# A minibinder against a YqcC-like domain-containing protein

The binder covered a mixed surface on its target, a YqcC-like domain-containing protein from Gammaproteobacteria: a loop bearing both polar and hydrophobic side chains, a helical stretch presenting tyrosine and glutamate, and a patch rich in aromatic rings. All structures and changes in binding described here were computed, and none was checked by experiment.

Target sequence: MQFNAVLVKLLDELEVRLRAAQLWQATPPSSQALVSQEPFAVDTLLPHEWLQWIFLPKMQQAIAQNAVPRGFALEPYFSEVWQGEARYQAVLAVIQQIDKVCQ

Starting binder: RRRREALIRVFERARDRGERRVVLPPSLYYLRYIDDRYIEVYYYNDNGDLYEFVYDLRRRRLRRR

Structure prediction before any mutation:
Amino acid sequence: MQFNAVLVKLLDELEVRLRAAQLWQATPPSSQALVSQEPFAVDTLLPHEWLQWIFLPKMQQAIAQNAVPRGFALEPYFSEVWQGEARYQAVLAVIQQIDKVCQ
Amino acid sequence: RRRREALIRVFERARDRGERRVVLPPSLYYLRYIDDRYIEVYYYNDNGDLYEFVYDLRRRRLRRR
């Protein structure tokens, strides 16, 4: 399976698992929260908000532009902030798959 | 909050690996190792504007001057 096709499926699965964990929001954060310049928007967004409102749209845009970034690792951040919380484990699992594919 | 502490650990991991850059989509961040206490992290946004952050590894937070 082609890289872009595998990644699209993983990004779709990330949304599914965020929804299943009741972390998917209908209303976006404020425009000010979305323009944070700190990585992961750690000053303005919760981890699942960053995934839904920053990461997913940017990755879809990158796929459409054939410019998907490689060599990143999201799991260290998310495993730390969600440490010890079973509700996030299904989401963490797909994050690990995304890291692996985008190596 | 523990979000910034987790972020700092991401940069510490990069430092321990000898990396001078880390990709955190959608951006590429550059790392400068000042001393044992501080890590300077910077990047250029899509408009070319420079953003710099200095993280205090001992206090596990953003230094604000």
């Amino acid at each position: 399976m082609q890289f872009n096709a595998v990644l699209v499926k993983l990004l779709d699965e990330l949304e599914v698992r965020l929804r299943a964990a009741q972390l998917w929001q209908a209303t976006p954060p404020s425009s000010q929260a979305l323009v944070s310049q700190e990585p992961f928007a750690v000053d303005t967004l919760l981890p699942h908000e960053w995934l839904q409102w920053i990461f997913l749209p940017k990755m879809q845009q990158a796929i459409a532009q054939n410019a998907v970034p490689r060599g990143f690792a999201l799991e260290p951040y998310f495993s730390e902030v969600w440490q010890g919380e079973a509700r996030y484990q299904a989401v963490l699992a797909v994050i690990q798959q995304i890291d692996k594919v985008c190596q | 909050r523990r979000r910034r502490e987790a972020l700092i650990r991401v940069f510490e991991r990069a430092r321990d690996r000898g990396e001078r850059r880390v990709v955190l989509p959608p951006s590429l961040y550059y790392l400068r190792y000042i001393d044992d206490r501080y890590i300077e992290v910077y990047y250029y946004n899509d408009n070319g504007d420079l953003y710099e952050f200095v993280y205090d590894l001992r206090r596990r937070r953003l230094r604000r001057r």

Each mutant carried one substitution in the binder and was compared with the working design, the best sequence up to that point, initially the starting binder.

## The first helix and the binder loop

The first mutant changed Arg3 to Val. In the binder's first helix, the arginine had hydrogen-bonded to the backbone of target Val42 and Leu45 and rested against Val42, Leu46, Pro47 and Val81. Predicted binding was sharply reduced. Valine kept only the contacts with target Val42 and Pro47, so the likely cost was lost reach and hydrogen bonding, with nothing gained in return.

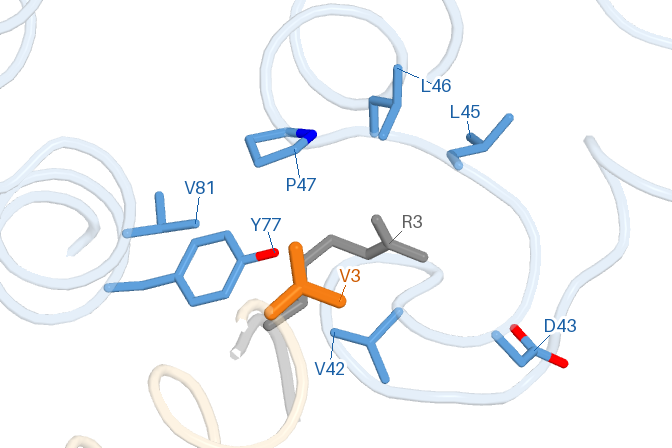
Arg3 to Val, with the old side chain in gray, the new one in orange and target residues, including Val42, Leu45 and Pro47, in blue. Each close-up shows one of several predicted models, with close polar atoms joined by dashes; some don't hold up in repeat predictions, and the text doesn't count them.

Pro25 to Leu altered a binder loop residue that lay against target Phe55, Pro69 and Phe72. The predicted effect was strongly negative. Leucine met target Trp50, Phe55 and Phe72, and binder Phe53 gained target Pro39, but the binder's helix lost contacts with target Pro39, Phe40 and Pro76. The branched side chain may have shifted the binder without filling the aromatic patch well enough to compensate.

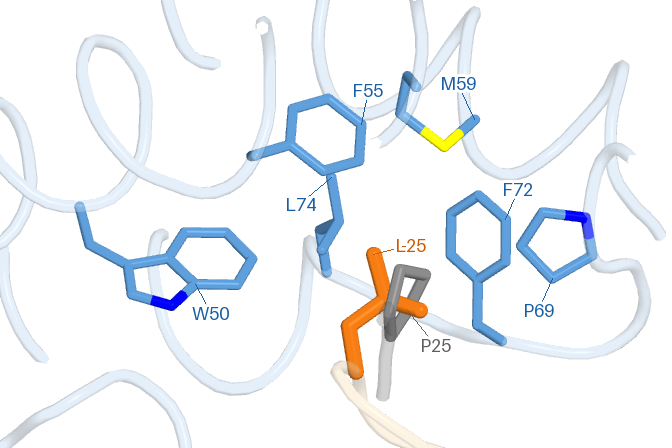
Pro25 to Leu beside target Trp50, Phe55, Pro69 and Phe72.

## The fourth strand and the helix face

In the binder's fourth strand, Tyr55 to Met replaced a ring that touched target Glu38 and hydrogen-bonded to it. This was predicted to destabilize the complex. Methionine found no lasting partner, and contacts from binder Arg4 to target Val42 and from binder Phe53 to target Gln37 lapsed, although binder Pro25 gained target Met59. Losing a hydrogen bond donor beside the glutamate probably mattered.

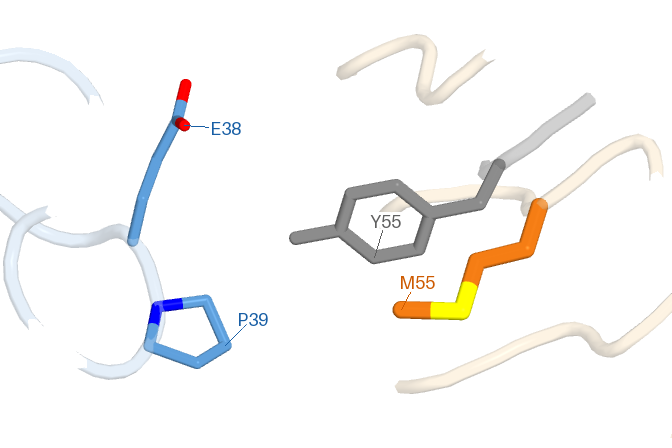
Tyr55 to Met near target Glu38 and Pro39.

Ala6 to Lys lengthened a helix residue that sat against target Tyr77 and Glu80. By the model, the mutant was far less likely to bind. Lysine touched target Glu80 and Val81 but left Tyr77, and contacts rearranged along the binder's helix and loop. A positive charge would ordinarily suit a nearby glutamate, so the result suggested a shortage of room.

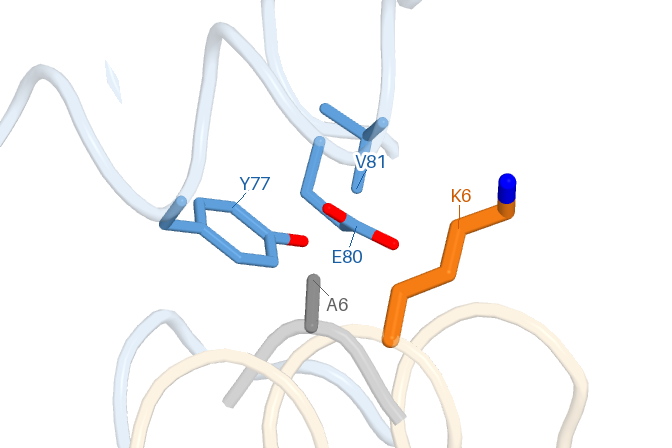
Ala6 to Lys with target Tyr77, Glu80 and Val81.

Tyr51 to Val removed a fourth-strand ring that leaned on target Gln37. Predicted binding was essentially unchanged, and the working design kept its tyrosine. Valine still reached Gln37, although binder Tyr43 lost its hydrogen bond to that residue and binder Arg4 lost touch with target Val42. A smaller hydrophobic group seemed sufficient here.

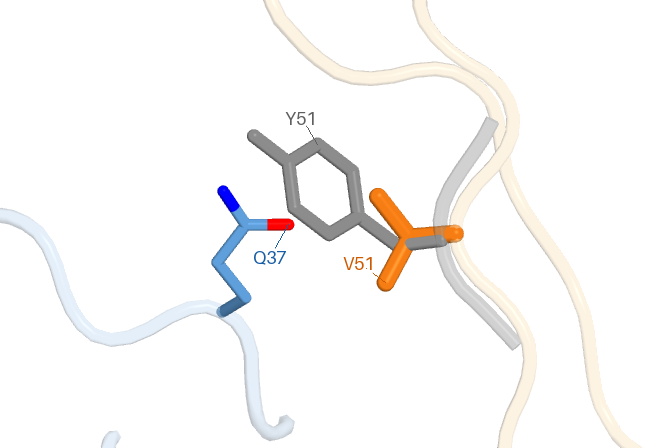
Tyr51 to Val next to target Gln37.

Ala6 to Arg again replaced the methyl group facing target Tyr77 and Glu80. The substitution was predicted to destabilize the complex severely. The binder could not be placed reliably, leaving no new contacts to interpret, but crowding would fit both this result and the one for lysine.

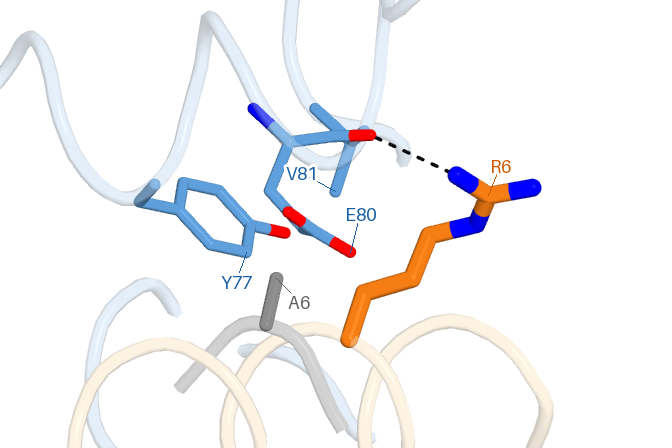
Ala6 to Arg and target Tyr77, Glu80 and Val81.

Arg3 to Met put a long, uncharged chain where arginine had bonded to the backbone of target Val42 and Leu45. The predicted effect was negative, though less so than with valine. Methionine preserved the packing against target Val42, Leu46, Pro47 and Val81 without the hydrogen bonds, while several contacts shifted elsewhere. In this design, both packing and bonding appeared to contribute.

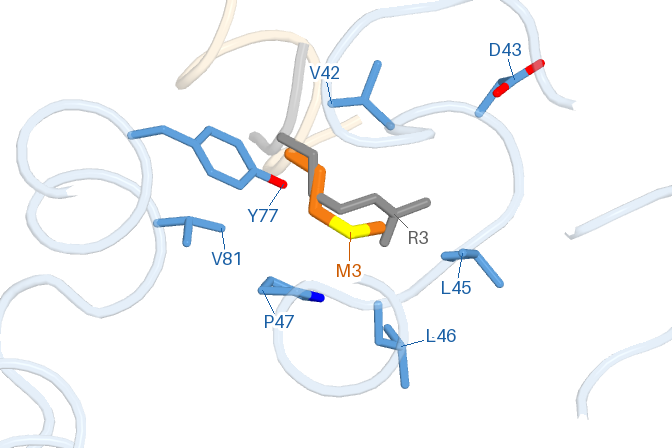
Arg3 to Met among target Val42, Leu45, Leu46, Pro47 and Val81.

## Around the target's glutamates

Phe53 to Ala trimmed away a fourth-strand ring that covered target Gln37 and Glu38. Predicted binding was greatly reduced. Alanine made no consistent contact, and the binder's helix lost contacts with target Pro39 and Pro76 even as binder Val23 gained some with target Gly71 and Ala73. The ring probably helped seat the strand on the target loop.

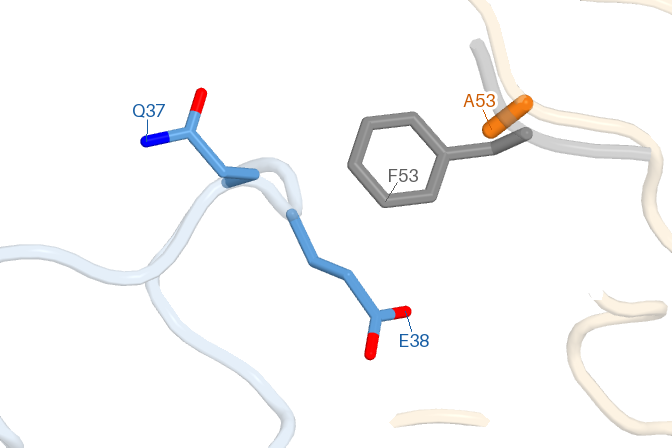
Phe53 to Ala opposite target Gln37 and Glu38.

In the fifth strand, Leu62 to Ile changed a residue that only grazed target Glu38. The predicted effect was neutral, and the substitution was not kept. Isoleucine was just as marginal to the interface, which likely explained the indifference.

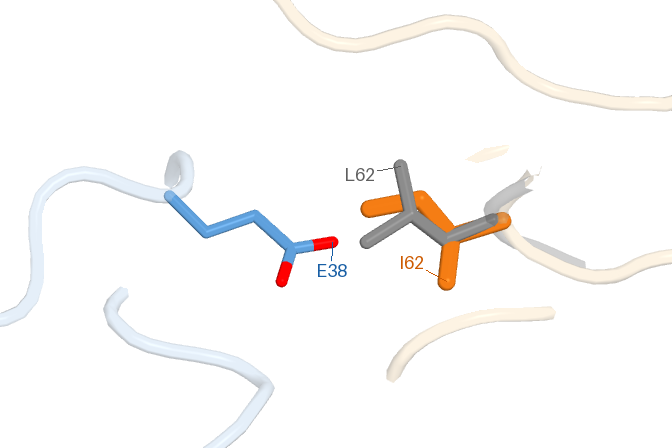
Leu62 to Ile near target Glu38.

Ala6 to Glu introduced an acid at the helix position touching target Tyr77 and Glu80. The model made this mutant much less likely to bind, and no dependable arrangement of the complex emerged. Repulsion from Glu80 was possible, but with both charges faring badly, size was the simpler explanation.

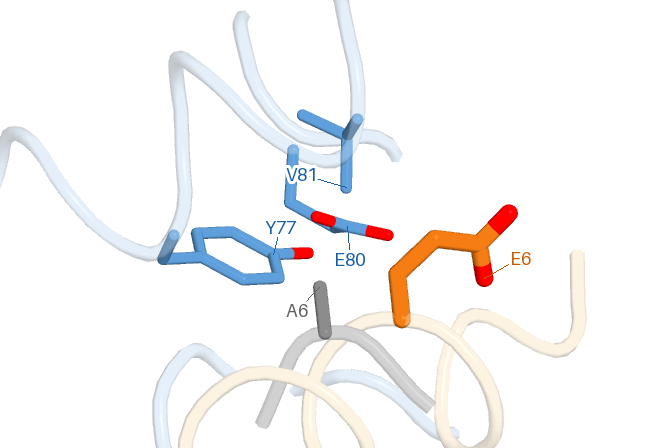
Ala6 to Glu with target Tyr77, Glu80 and Val81.

Phe53 to Tyr added a hydroxyl to the ring lying on target Gln37 and Glu38. A large negative effect was predicted. Tyrosine retained both contacts and added a hydrogen bond to the Gln37 backbone, so the contacts did not explain the result. One possible cost was removing water from the hydroxyl.

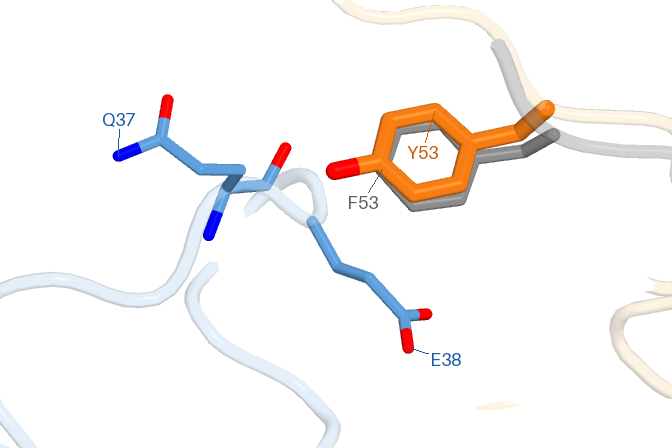
Phe53 to Tyr beside target Gln37 and Glu38.

Arg4 to Gln neutralized a helix residue that formed a salt bridge with target Glu38 and touched Val42. Predicted binding was reduced. Glutamine scarcely reached either partner, and a new contact between binder Pro25 and target Met59 apparently did not make up for the missing charge pair.

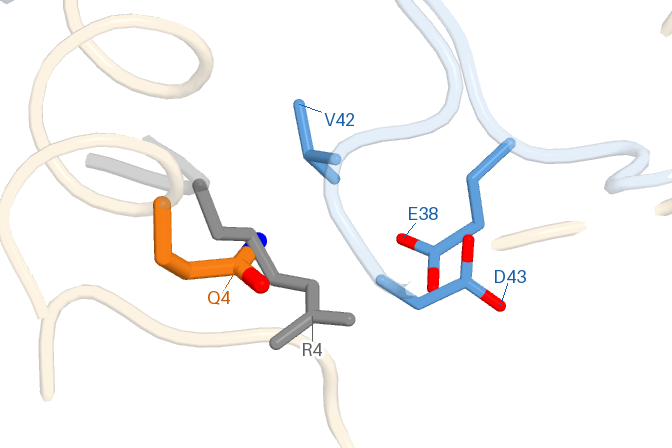
Arg4 to Gln near target Glu38, Val42 and Asp43.

## The aromatic patch and its rim

Pro25 to Phe placed an aromatic ring in the binder loop, where proline had met target Phe55, Pro69 and Phe72. Predicted binding was improved, and this mutant became the working design. Phenylalanine nestled among target Phe40, Trp50, Phe55, Lys58, Phe72 and Leu74. Target Ala73 gained a backbone hydrogen bond with binder Leu24 and a contact with binder Val23, while binder Arg13 formed a salt bridge with target Glu80.

As with leucine, the binder's helix gave up contacts, here with target Pro39, Phe40 and Tyr77. The larger, flat ring probably filled the aromatic patch well enough to outweigh that loss.

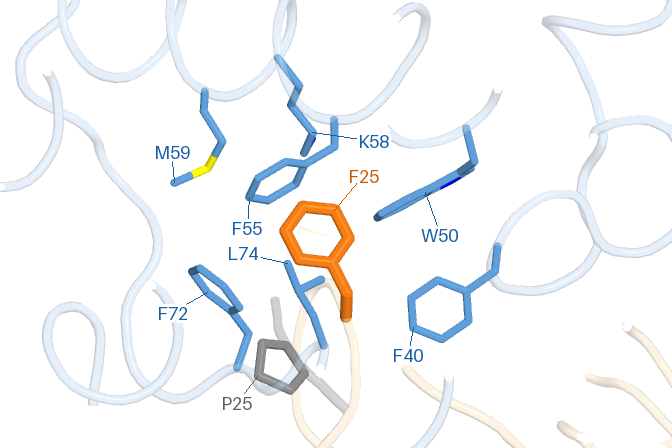
Pro25 to Phe, with the old binder laid onto the new pose, among target Phe40, Trp50, Phe55, Phe72 and Leu74.

Val23 to Lys put a charge on the binder's first strand, where valine contacted target Phe72 and Ala73. By the model, the mutant was about as likely to bind as the working design, and valine stayed. Lysine only brushed target Gly71, Ala73 and Pro76, suggesting that the valine's packing contributed little.

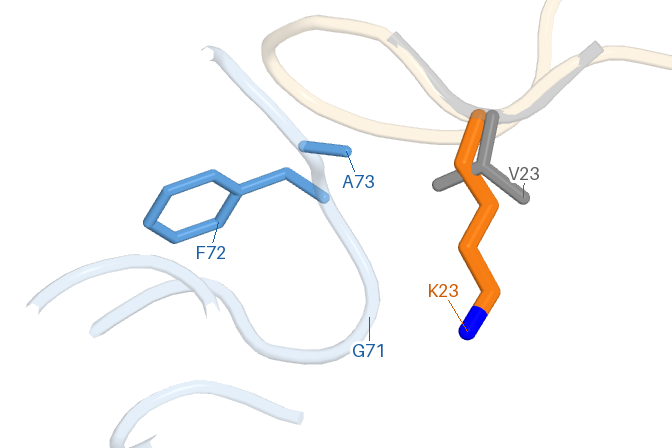
Val23 to Lys alongside target Gly71, Phe72 and Ala73.

## The helix tip and the first strand

Arg3 to Pro was made with Phe25 in place. Here the arginine hydrogen-bonded to the backbone of target Val42 and Leu45 and lay against those residues, Leu46 and Pro47. The substitution was predicted to stabilize the complex and was carried forward. Proline touched only target Val42, but binder Arg1 gained a backbone hydrogen bond with target Val81 and a hydrogen bond to Gln83. Binder Arg4 also reached target Asp43, while binder Arg2 lost a salt bridge with target Glu85.

Proline often suits the first turn of a helix, and it may have positioned the binder's N terminus for these contacts, which neither valine nor methionine had produced. Those mutants lacked Phe25, however, so the comparison was indirect.

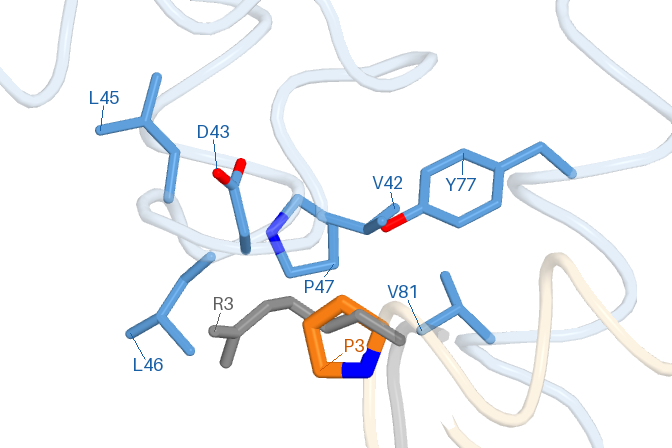
Arg3 to Pro with target Val42, Asp43, Leu45, Pro47 and Val81.

Val23 to Lys was repeated in the design carrying Pro3 and Phe25, where valine still rested on target Phe72 and Ala73. No appreciable change in binding was predicted, and the substitution was set aside. Lysine now lay against target Gly71, again consistent with a tolerant position at the rim.

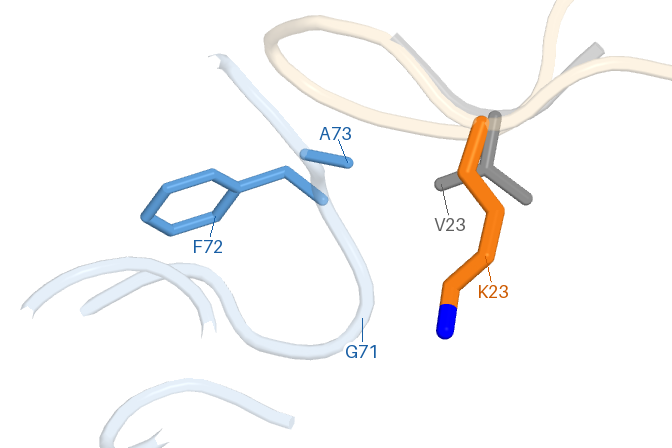
Val23 to Lys near target Gly71, Phe72 and Ala73.

## The whole interface

The best design combined Pro25 to Phe with Arg3 to Pro. Its predicted binding was greatly improved over the starting binder, and its interface was modelled with confidence.

Final binder: RRPREALIRVFERARDRGERRVVLFPSLYYLRYIDDRYIEVYYYNDNGDLYEFVYDLRRRRLRRR

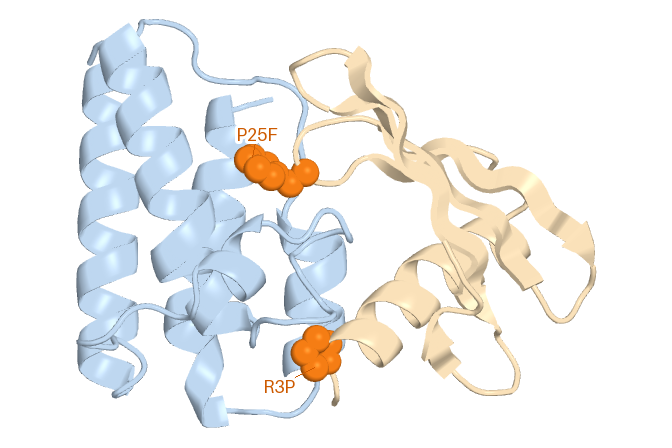
The final complex, with the target in pale blue, the binder in pale orange and the changed side chains, Pro3 and Phe25, as orange spheres.

The predictions favored phenylalanine at binder position 25, reaching into the target patch formed by Phe40, Trp50, Phe55, Phe72 and Leu74. Leucine's hydrophobicity was no substitute. Along the target loop at Gln37 and Glu38, they favored an unmodified phenyl ring at binder position 53, a hydrogen-bonding tyrosine at 55 and a salt-bridging arginine at 4. Facing target Tyr77 and Glu80, binder position 6 did best as a small alanine. At position 3, proline was preferred to arginine with Phe25 present, whereas valine and methionine had fallen short of arginine in the starting binder.

Binder positions 23, 51 and 62 tolerated the substitutions tried, without predicted gain. The changes to avoid, by the model, were long charged side chains at position 6, removing or hydroxylating the ring at 53, and taking away the polar partners of target Glu38.